The target is the phosphocarrier protein HPr, from the Terrabacteria group.

Target sequence: MPEARVILKNPSGLHARPAAVFVQAANGFTADIILQRDGKEANGKSILAVMGLGAKCGTELVIRAEGEDADQALVTLVELVQAGLGEAS

Starting minibinder sequence: MHVGLLFQLSPITFPYEVELDDGRDVVVEARYDEDGELYLAAEMFEDSDAPVTRQQKRDILAAIKAFQ

In silico complex, binder last:
């Protein structure tokens, strides 16, 4: 299963608006998307699940993807996280 | 109470961020049933594990309906 590690850079972490940016992008792919933080797992296409990780600025996330467009999904989602999920720094 | 659409998840599902009068933020998943009536399928506070109360859910739903 393809995966990537990335660190949250935006001040709010996975609050509602940054989480929405991630989830909206993830729902554009057919691959299954899983976010992991320490021992917690979330469906990356579910905004409440993603928010429920409680991840803050500086937290390392693992993004896992499985499906025909999994590699493309990982590239896009990593770039969004590295760019701050739409939140100005 | 302030209501903001986050995005359209599906033809019938719309997550909102709602700021309560006490300043706490709640994210809800608003969804249309088979009769076209809006209901809250899920709710959570952004910064607390506290449950969203029945009265809060009623107030939030009314505010979303008025926003639309």
């Amino acid at each position: 299963m393809p995966e990537a590690r990335v660190i949250l850079k935006n001040p709010s972490g996975l609050h509602a608006r940054p989480a929405a940016v991630f989830v909206q992008a993830a729902n554009g792919f057919t691959a299954d998307i899983i976010l992991q933080r320490d021992g917690k797992e979330a469906n990356g296409k579910s905004i409440l699940a993603v928010m429920g990780l409680g991840a803050k600025c500086g937290t390392e996330l693992v993004i896992r993807a499985e499906g025909e467009d999994a590699d493309q999904a990982l590239v896009t989602l990593v770039e969004l996280v590295q760019a701050g999920l739409g939140e100005a720094s | 109470m302030h209501v903001g659409l986050l995005f359209q998840l599906s033809p019938i599902t719309f997550p909102y961020e709602v700021e309560l009068d006490d300043g706490r933020d709640v994210v809800v998943e608003a969804r249309y049933d088979e009769d076209g009536e809006l209901y809250l399928a899920a709710e959570m506070f952004e910064d607390s594990d506290a449950p969203v109360t029945r009265q809060q859910k009623r107030d939030i739903l009314a505010a979303i309906k008025a926003f639309q």

All structures and binding outcomes described here are computed rather than measured.

## Mutant 1: positions 17 and 43

Changing the binder's E to L at position 17 and E to Q at position 43 makes predicted binding stronger. On the binder's second strand, E17 rests against target A16 and forms a salt bridge with target R17. L17 gives up that pairing but packs against both residues, perhaps because leucine suits alanine's methyl group and arginine's hydrocarbon stem. Position 43 only grazes target L48, before and after. Neither mutation is tested alone, and both enter the working design.

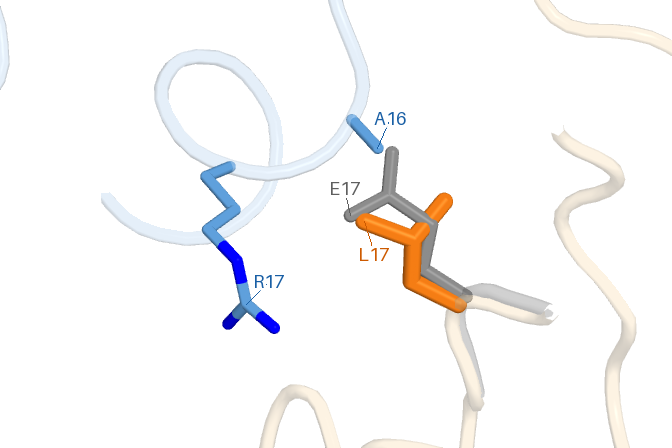
E to L at position 17 beside target A16 and R17, with the old side chain gray, the new one orange and target residues blue. Here and below, any dashes link polar atoms that lie close in one sampled model; only those that persist from model to model count as bonds in the text.

## Mutant 2: positions 4, 42 and 49

With G to E at position 4, A to G at position 42 and D to P at position 49, predicted affinity increases greatly. E4 forms a salt bridge with target R17, while G42 hardly reaches target L48 and P49 makes no lasting contact. Elsewhere, binder V27 gains target I47 and L48, and binder L6 loses target A16 and R17. This suggests a shift in how the binder sits, though no single mutation can be credited. All three are kept.

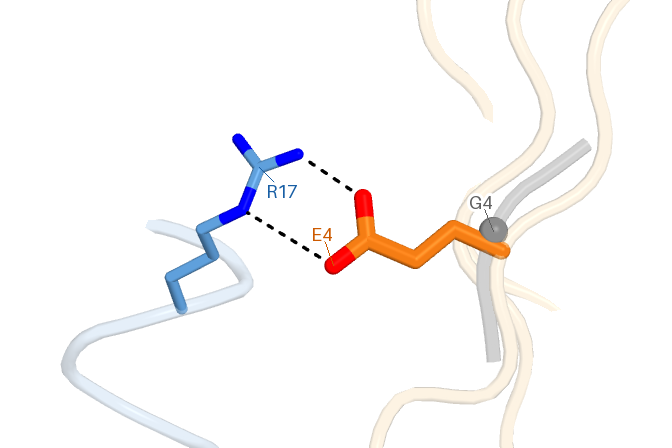
G to E at position 4, with target R17.

## Mutant 3: positions 7, 27 and 42

This mutant combines F to L at position 7, V to S at position 27 and G to F at position 42, and is far less likely to bind, by the model. No reliable bound arrangement emerges. In the working design, V27 nestles among target A16, I47, L48 and M51, a nonpolar patch that serine probably suits poorly. The other mutations may also contribute, and none is kept.

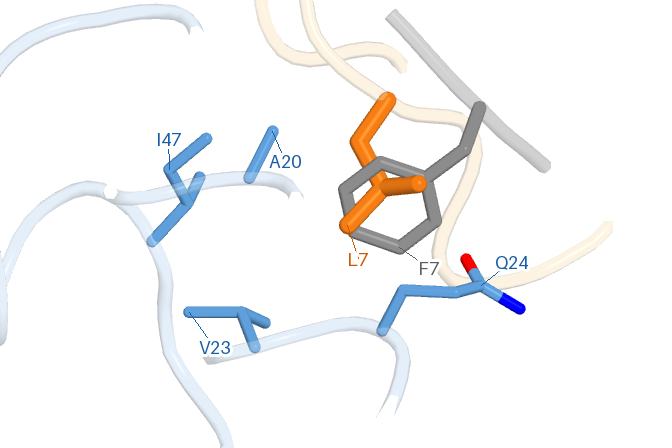
F to L at position 7, with target A20, V23, Q24 and I47.

## Mutant 4: positions 15, 29 and 43

After P to S at position 15, E to F at position 29 and Q to V at position 43, predicted binding is much weaker. Binder P15 and E29 normally lie against target I47 and L48, respectively. A bulky ring at position 29 might crowd that spot, but the mutant's placement is too uncertain to tell. The working design stands.

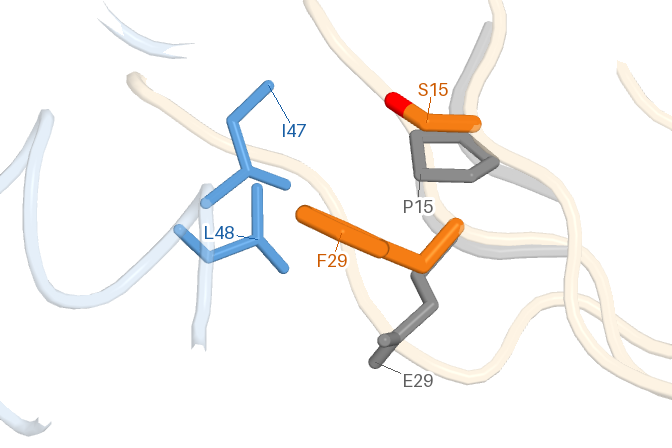
E to F at position 29 and P to S at position 15, overlaid on the working design's pose near target I47 and L48.

## Mutant 5: positions 7 and 43

Mutating F to V at position 7 and Q to A at position 43 leaves predicted affinity about the same. The ring of F7 spans target A20, V23 and Q24, whereas V7 reaches only Q24. Binder L9 picks up V23 and Q24, possibly compensating, although binder L6 loses target A20 and binder L17 loses target A16. Position 43 stays peripheral. Neither mutation is adopted.

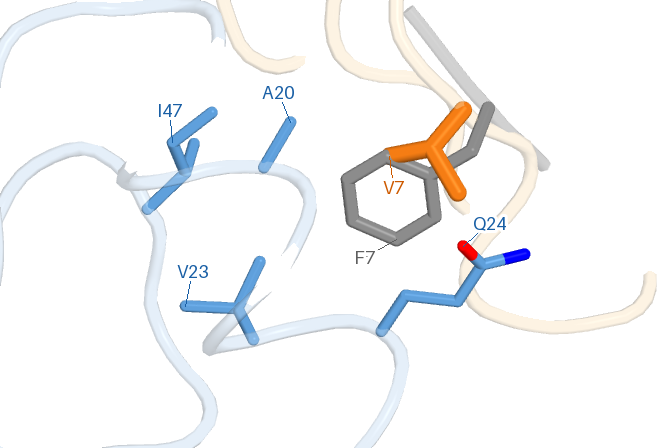
F to V at position 7, with target A20, V23, Q24 and I47.

## Mutant 6: positions 4 and 46

The mutations are E to W at position 4 and E to H at position 46, and predicted affinity decreases sharply. W4 cannot form the salt bridge with target R17. H46 retains the glutamate's hydrogen bond to the backbone of target A16 and its packing with target H15 and M51. However, binder D47 loses its hydrogen bond to H15, and binder L17 slips off A16. A replacement can thus keep its own contacts while others disappear. Both mutations are dropped.

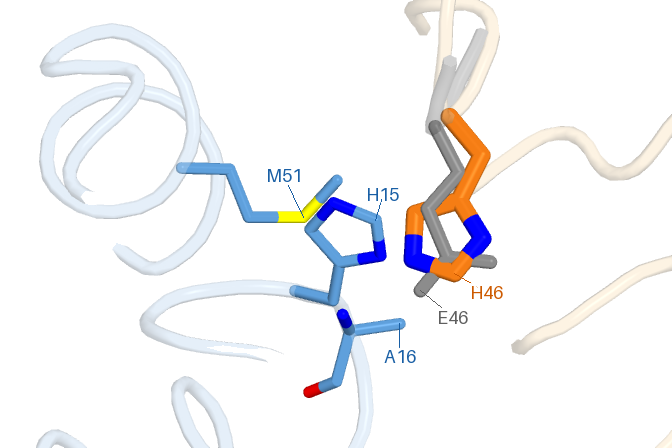
E to H at position 46, with target H15, A16 and M51.

## Mutant 7: positions 6 and 27

Pairing L to A at position 6 with V to I at position 27 makes predicted binding far weaker. The model cannot settle on a complex. Alanine shortens a side chain that meets target A20, while isoleucine adds a carbon where valine may already fill the space beside target A16, I47, L48 and M51. Either could be responsible, and the working design is unchanged.

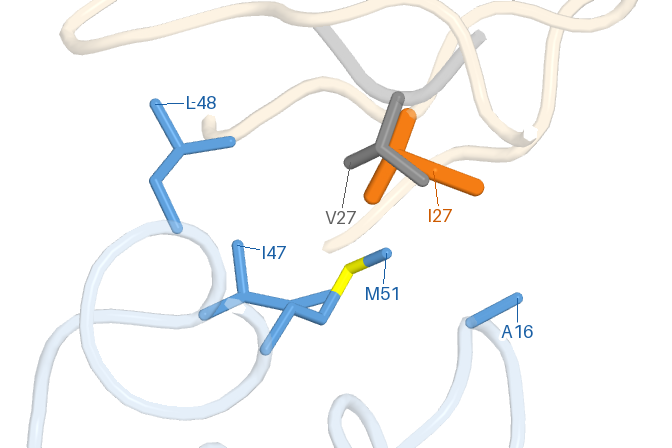
V to I at position 27, with target A16, I47, L48 and M51.

## Mutant 8: positions 4 and 46

With E to S at position 4 and E to R at position 46, the binder is much less likely to bind, by the model. S4 loses the salt bridge to target R17. R46 touches target A16 but gives up the backbone hydrogen bond there, along with target H15 and M51. A plausible reason is that arginine's side chain cannot accept a hydrogen bond as glutamate's does. The mutant is set aside.

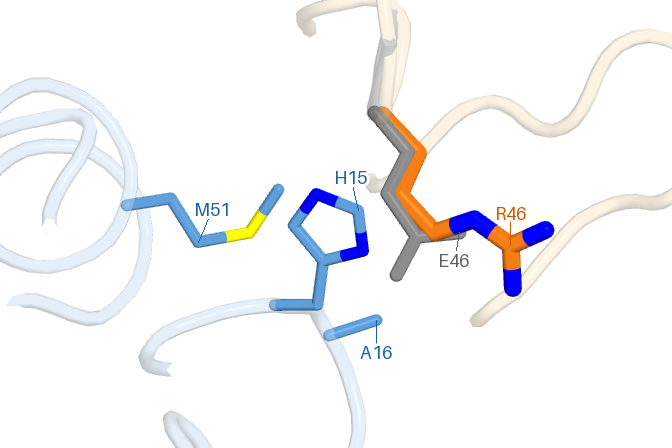
E to R at position 46, with target H15, A16 and M51.

## Mutant 9: positions 27 and 47

Here V to I at position 27 accompanies D to Q at position 47, and predicted affinity decreases greatly. The mutant has no dependable placement on the target. It replaces the carboxylate that hydrogen-bonds to target H15 with a longer, neutral amide. Both mutants carrying I27 fare badly, which suggests a tight fit around V27 without proving it. Neither mutation is retained.

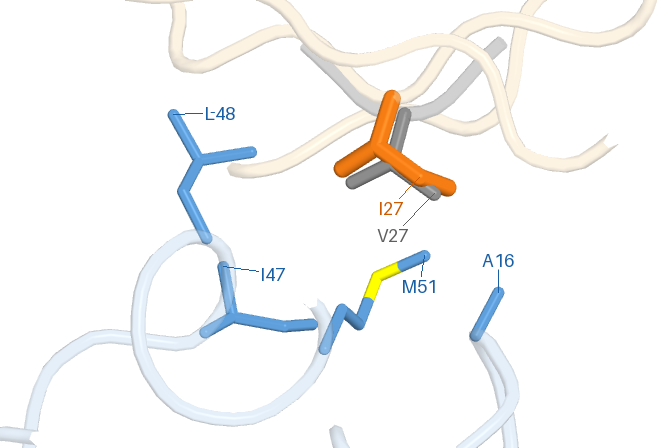
V to I at position 27, beside target A16, I47, L48 and M51.

## Mutant 10: positions 9 and 29

Following L to Q at position 9 and E to V at position 29, predicted binding is stronger. L9 simply leans on target N27, whereas Q9 hydrogen-bonds to it through its own backbone and also bonds to the backbone of target K45. V29 keeps the contact with target L48 while removing a charge from beside that nonpolar side chain. Either change could help, and both join the working design.

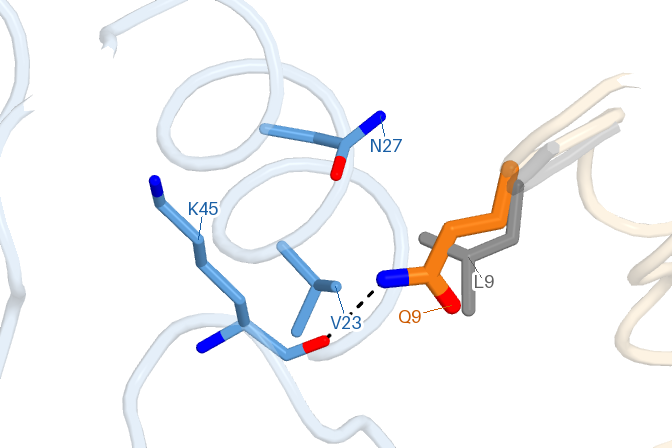
L to Q at position 9, with target V23, N27 and K45.

## Mutant 11: positions 14, 15 and 55

This mutant carries F to W at position 14, P to N at position 15 and Q to R at position 55, and predicted binding is essentially unchanged. N15 meets target I47 as proline does, so that contact apparently does not require a ring. Positions 14 and 55 still lack steady target contacts. Binder Q9 engages target N27 more fully, with no evident net benefit. The working design stays.

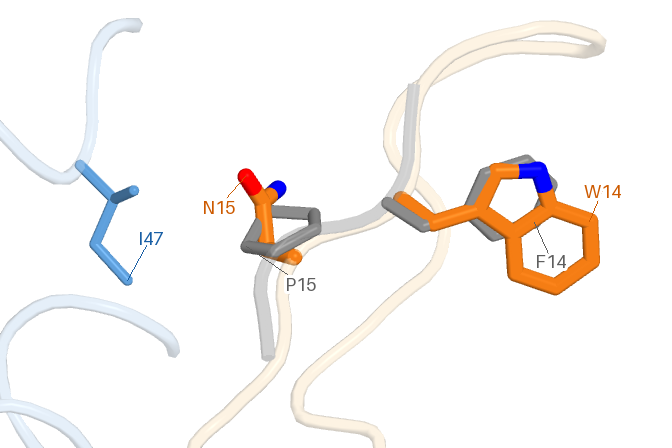
P to N at position 15 and F to W at position 14, with target I47.

## Mutant 12: positions 6, 7 and 17

Together, L to P at position 6, F to Y at position 7 and L to S at position 17 make predicted binding much weaker. No trustworthy complex is available to inspect. The original residues cover target A16, R17, A20, V23 and Q24 along a helix. Proline may distort the binder's loop, and serine offers less nonpolar surface than leucine. All three are discarded.

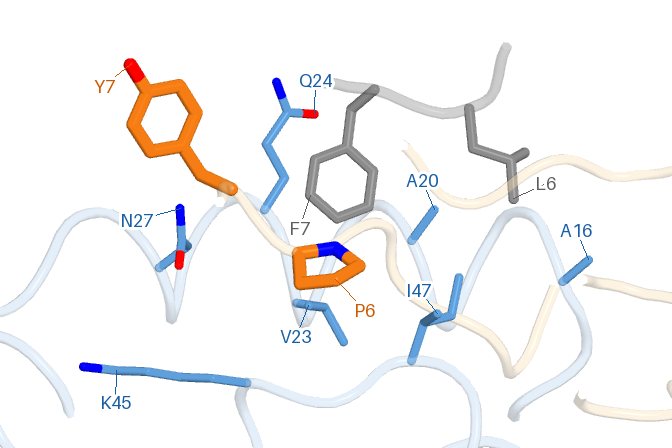
F to Y at position 7 and L to P at position 6, overlaid on the working design's pose near target A16, A20, V23 and Q24.

## Mutant 13: positions 17 and 46

When L to W at position 17 joins E to N at position 46, predicted affinity decreases steeply. W17 keeps target A16 but loses target R17. In the working design, E46 hydrogen-bonds to target H15 and the backbone of A16; N46 does neither, perhaps because it is shorter and uncharged. Binder D47 gains target G54 but loses its bond to H15, and binder V27 loses target L48. Neither mutation goes forward.

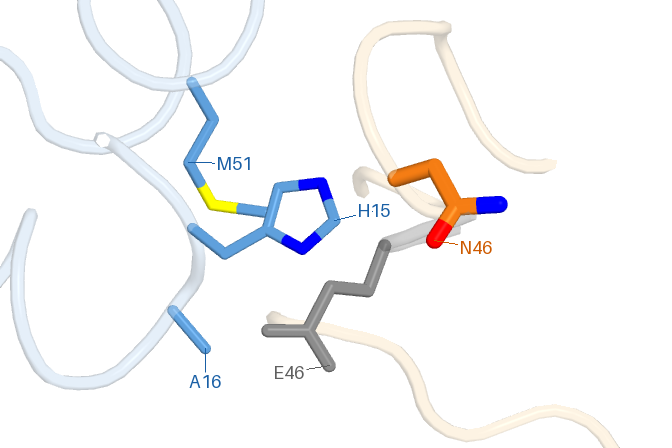
E to N at position 46, with target H15, A16 and M51.

## Mutant 14: positions 7 and 9

With F to Y at position 7 and Q to F at position 9, predicted binding is weaker. Y7 keeps phenylalanine's contacts and adds target I47, which binder P15 loses. F9 lies against target Q24 and N27, but the hydrogen bonds to target N27 and K45 are gone. The added packing seems not to repay these losses, so the working design keeps F7 and Q9.

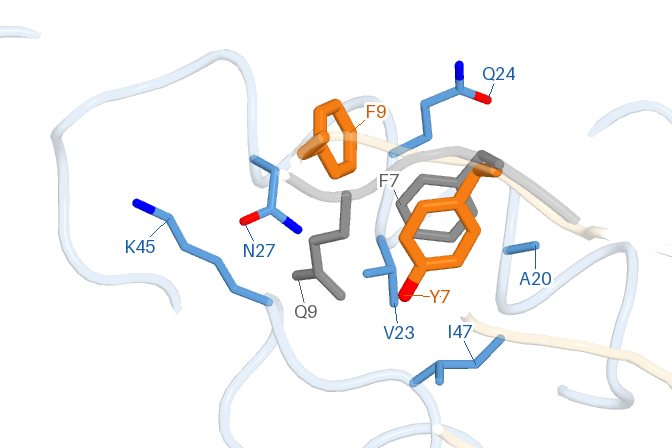
F to Y at position 7 and Q to F at position 9, with target A20, V23, Q24, N27, K45 and I47.

## Mutant 15: positions 9 and 42

Changing Q to R at position 9 and G to A at position 42 makes the design far less likely to bind, by the model. R9 still hydrogen-bonds to target N27 but loses the backbone of target K45, and binder P15 comes off target I47. A42, like glycine, only brushes target L48, so its contacts do not explain any cost it carries. The mutant is dropped.

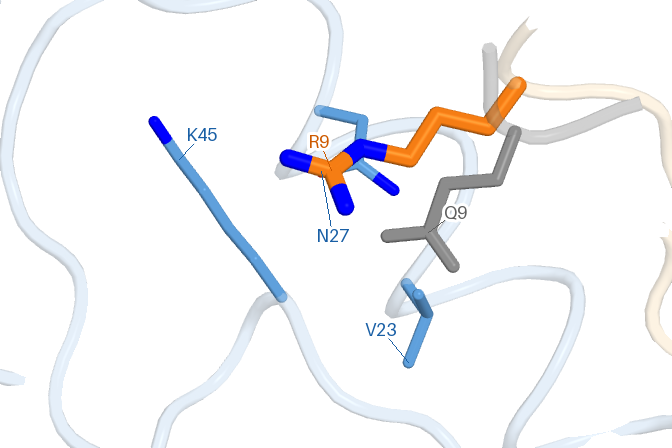
Q to R at position 9, with target V23, N27 and K45.

## Mutant 16: positions 4 and 43

After E to V at position 4 and Q to A at position 43, predicted affinity holds roughly steady. The salt bridge to target R17 disappears, as does the contact between binder L17 and target A16, so both appear dispensable. Mutants 6 and 8 share these losses, which points to position 46 as the likelier source of their decline. The working design is retained.

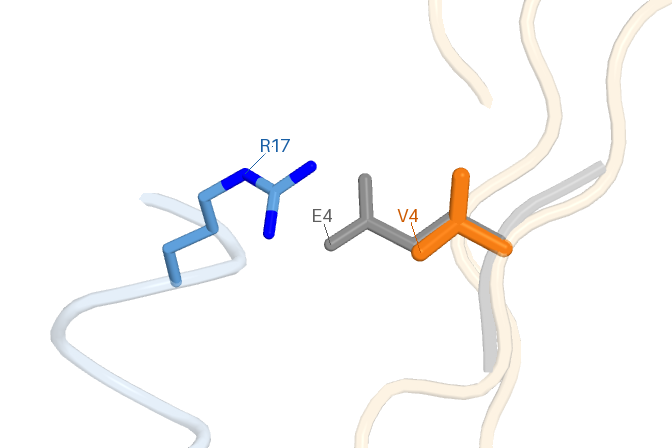
E to V at position 4, with target R17.

## Mutant 17: positions 29, 40 and 54

The mutations are V to E at position 29, L to I at position 40 and R to E at position 54, and predicted binding is far weaker. E29 hydrogen-bonds to target S46 and touches target I47 and L48, where partly burying a charge may be costly. Binder Q9 loses its backbone bond to target N27, while binder P15 and L17 lose target I47 and A16, respectively. Positions 40 and 54 make no stable target contact but could affect the fold. None is kept.

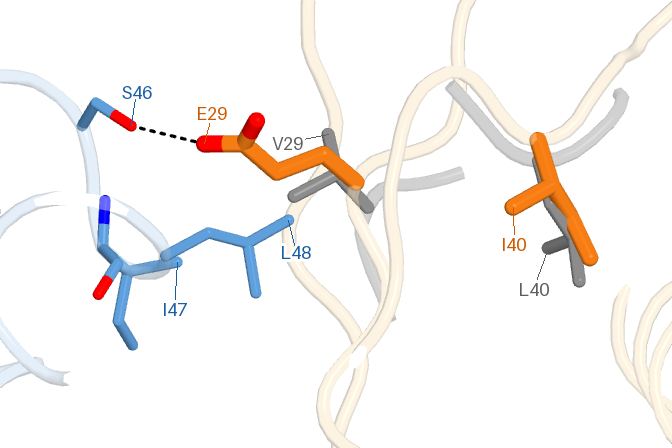
V to E at position 29 and L to I at position 40, with target S46, I47 and L48.

## What the predictions favor

Mutant 10 is the best design overall, with a confidently modelled interface and far stronger predicted binding than the start. It accumulates the mutations of mutants 1, 2 and 10.

Final sequence: MHVELLFQQSPITFPYLVELDDGRDVVVVARYDEDGELYLAGQMFEDSPAPVTRQQKRDILAAIKAFQ

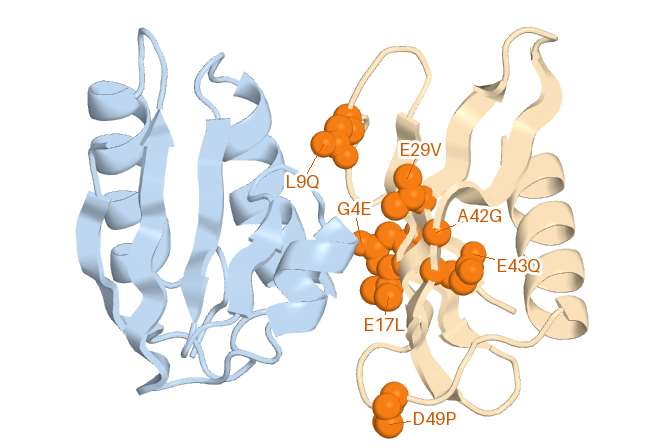
The final complex, with the target pale blue, the binder pale orange and side chains that differ from the start as orange spheres.

Because the mutations come in groups, preferences at single positions are inferences. Against the target's nonpolar patch of A16, I47, L48 and M51, the predictions favor closely fitting hydrophobic side chains: binder V27 and V29, supported by P15, L17 and the unvaried M44. Designs with serine or isoleucine at position 27, or glutamate or phenylalanine at position 29, fare worse. Glycine appears preferable to alanine or phenylalanine at position 42, despite its minimal contact.

Around that patch, the predictions favor specific polar partners. Binder E46 and D47 offer acidic groups to target H15, with E46 also reaching the backbone of target A16, and binder Q9 links target N27 and K45. Binder L6 and F7 cover the target helix from A20 to Q24, although valine at position 7 is tolerated alongside L9. Positions 4, 15 and 43 also allow some change.

By the model, the things to avoid are histidine, arginine or asparagine at position 46, an aromatic or basic residue at position 9, and added bulk or charge against the target's nonpolar patch.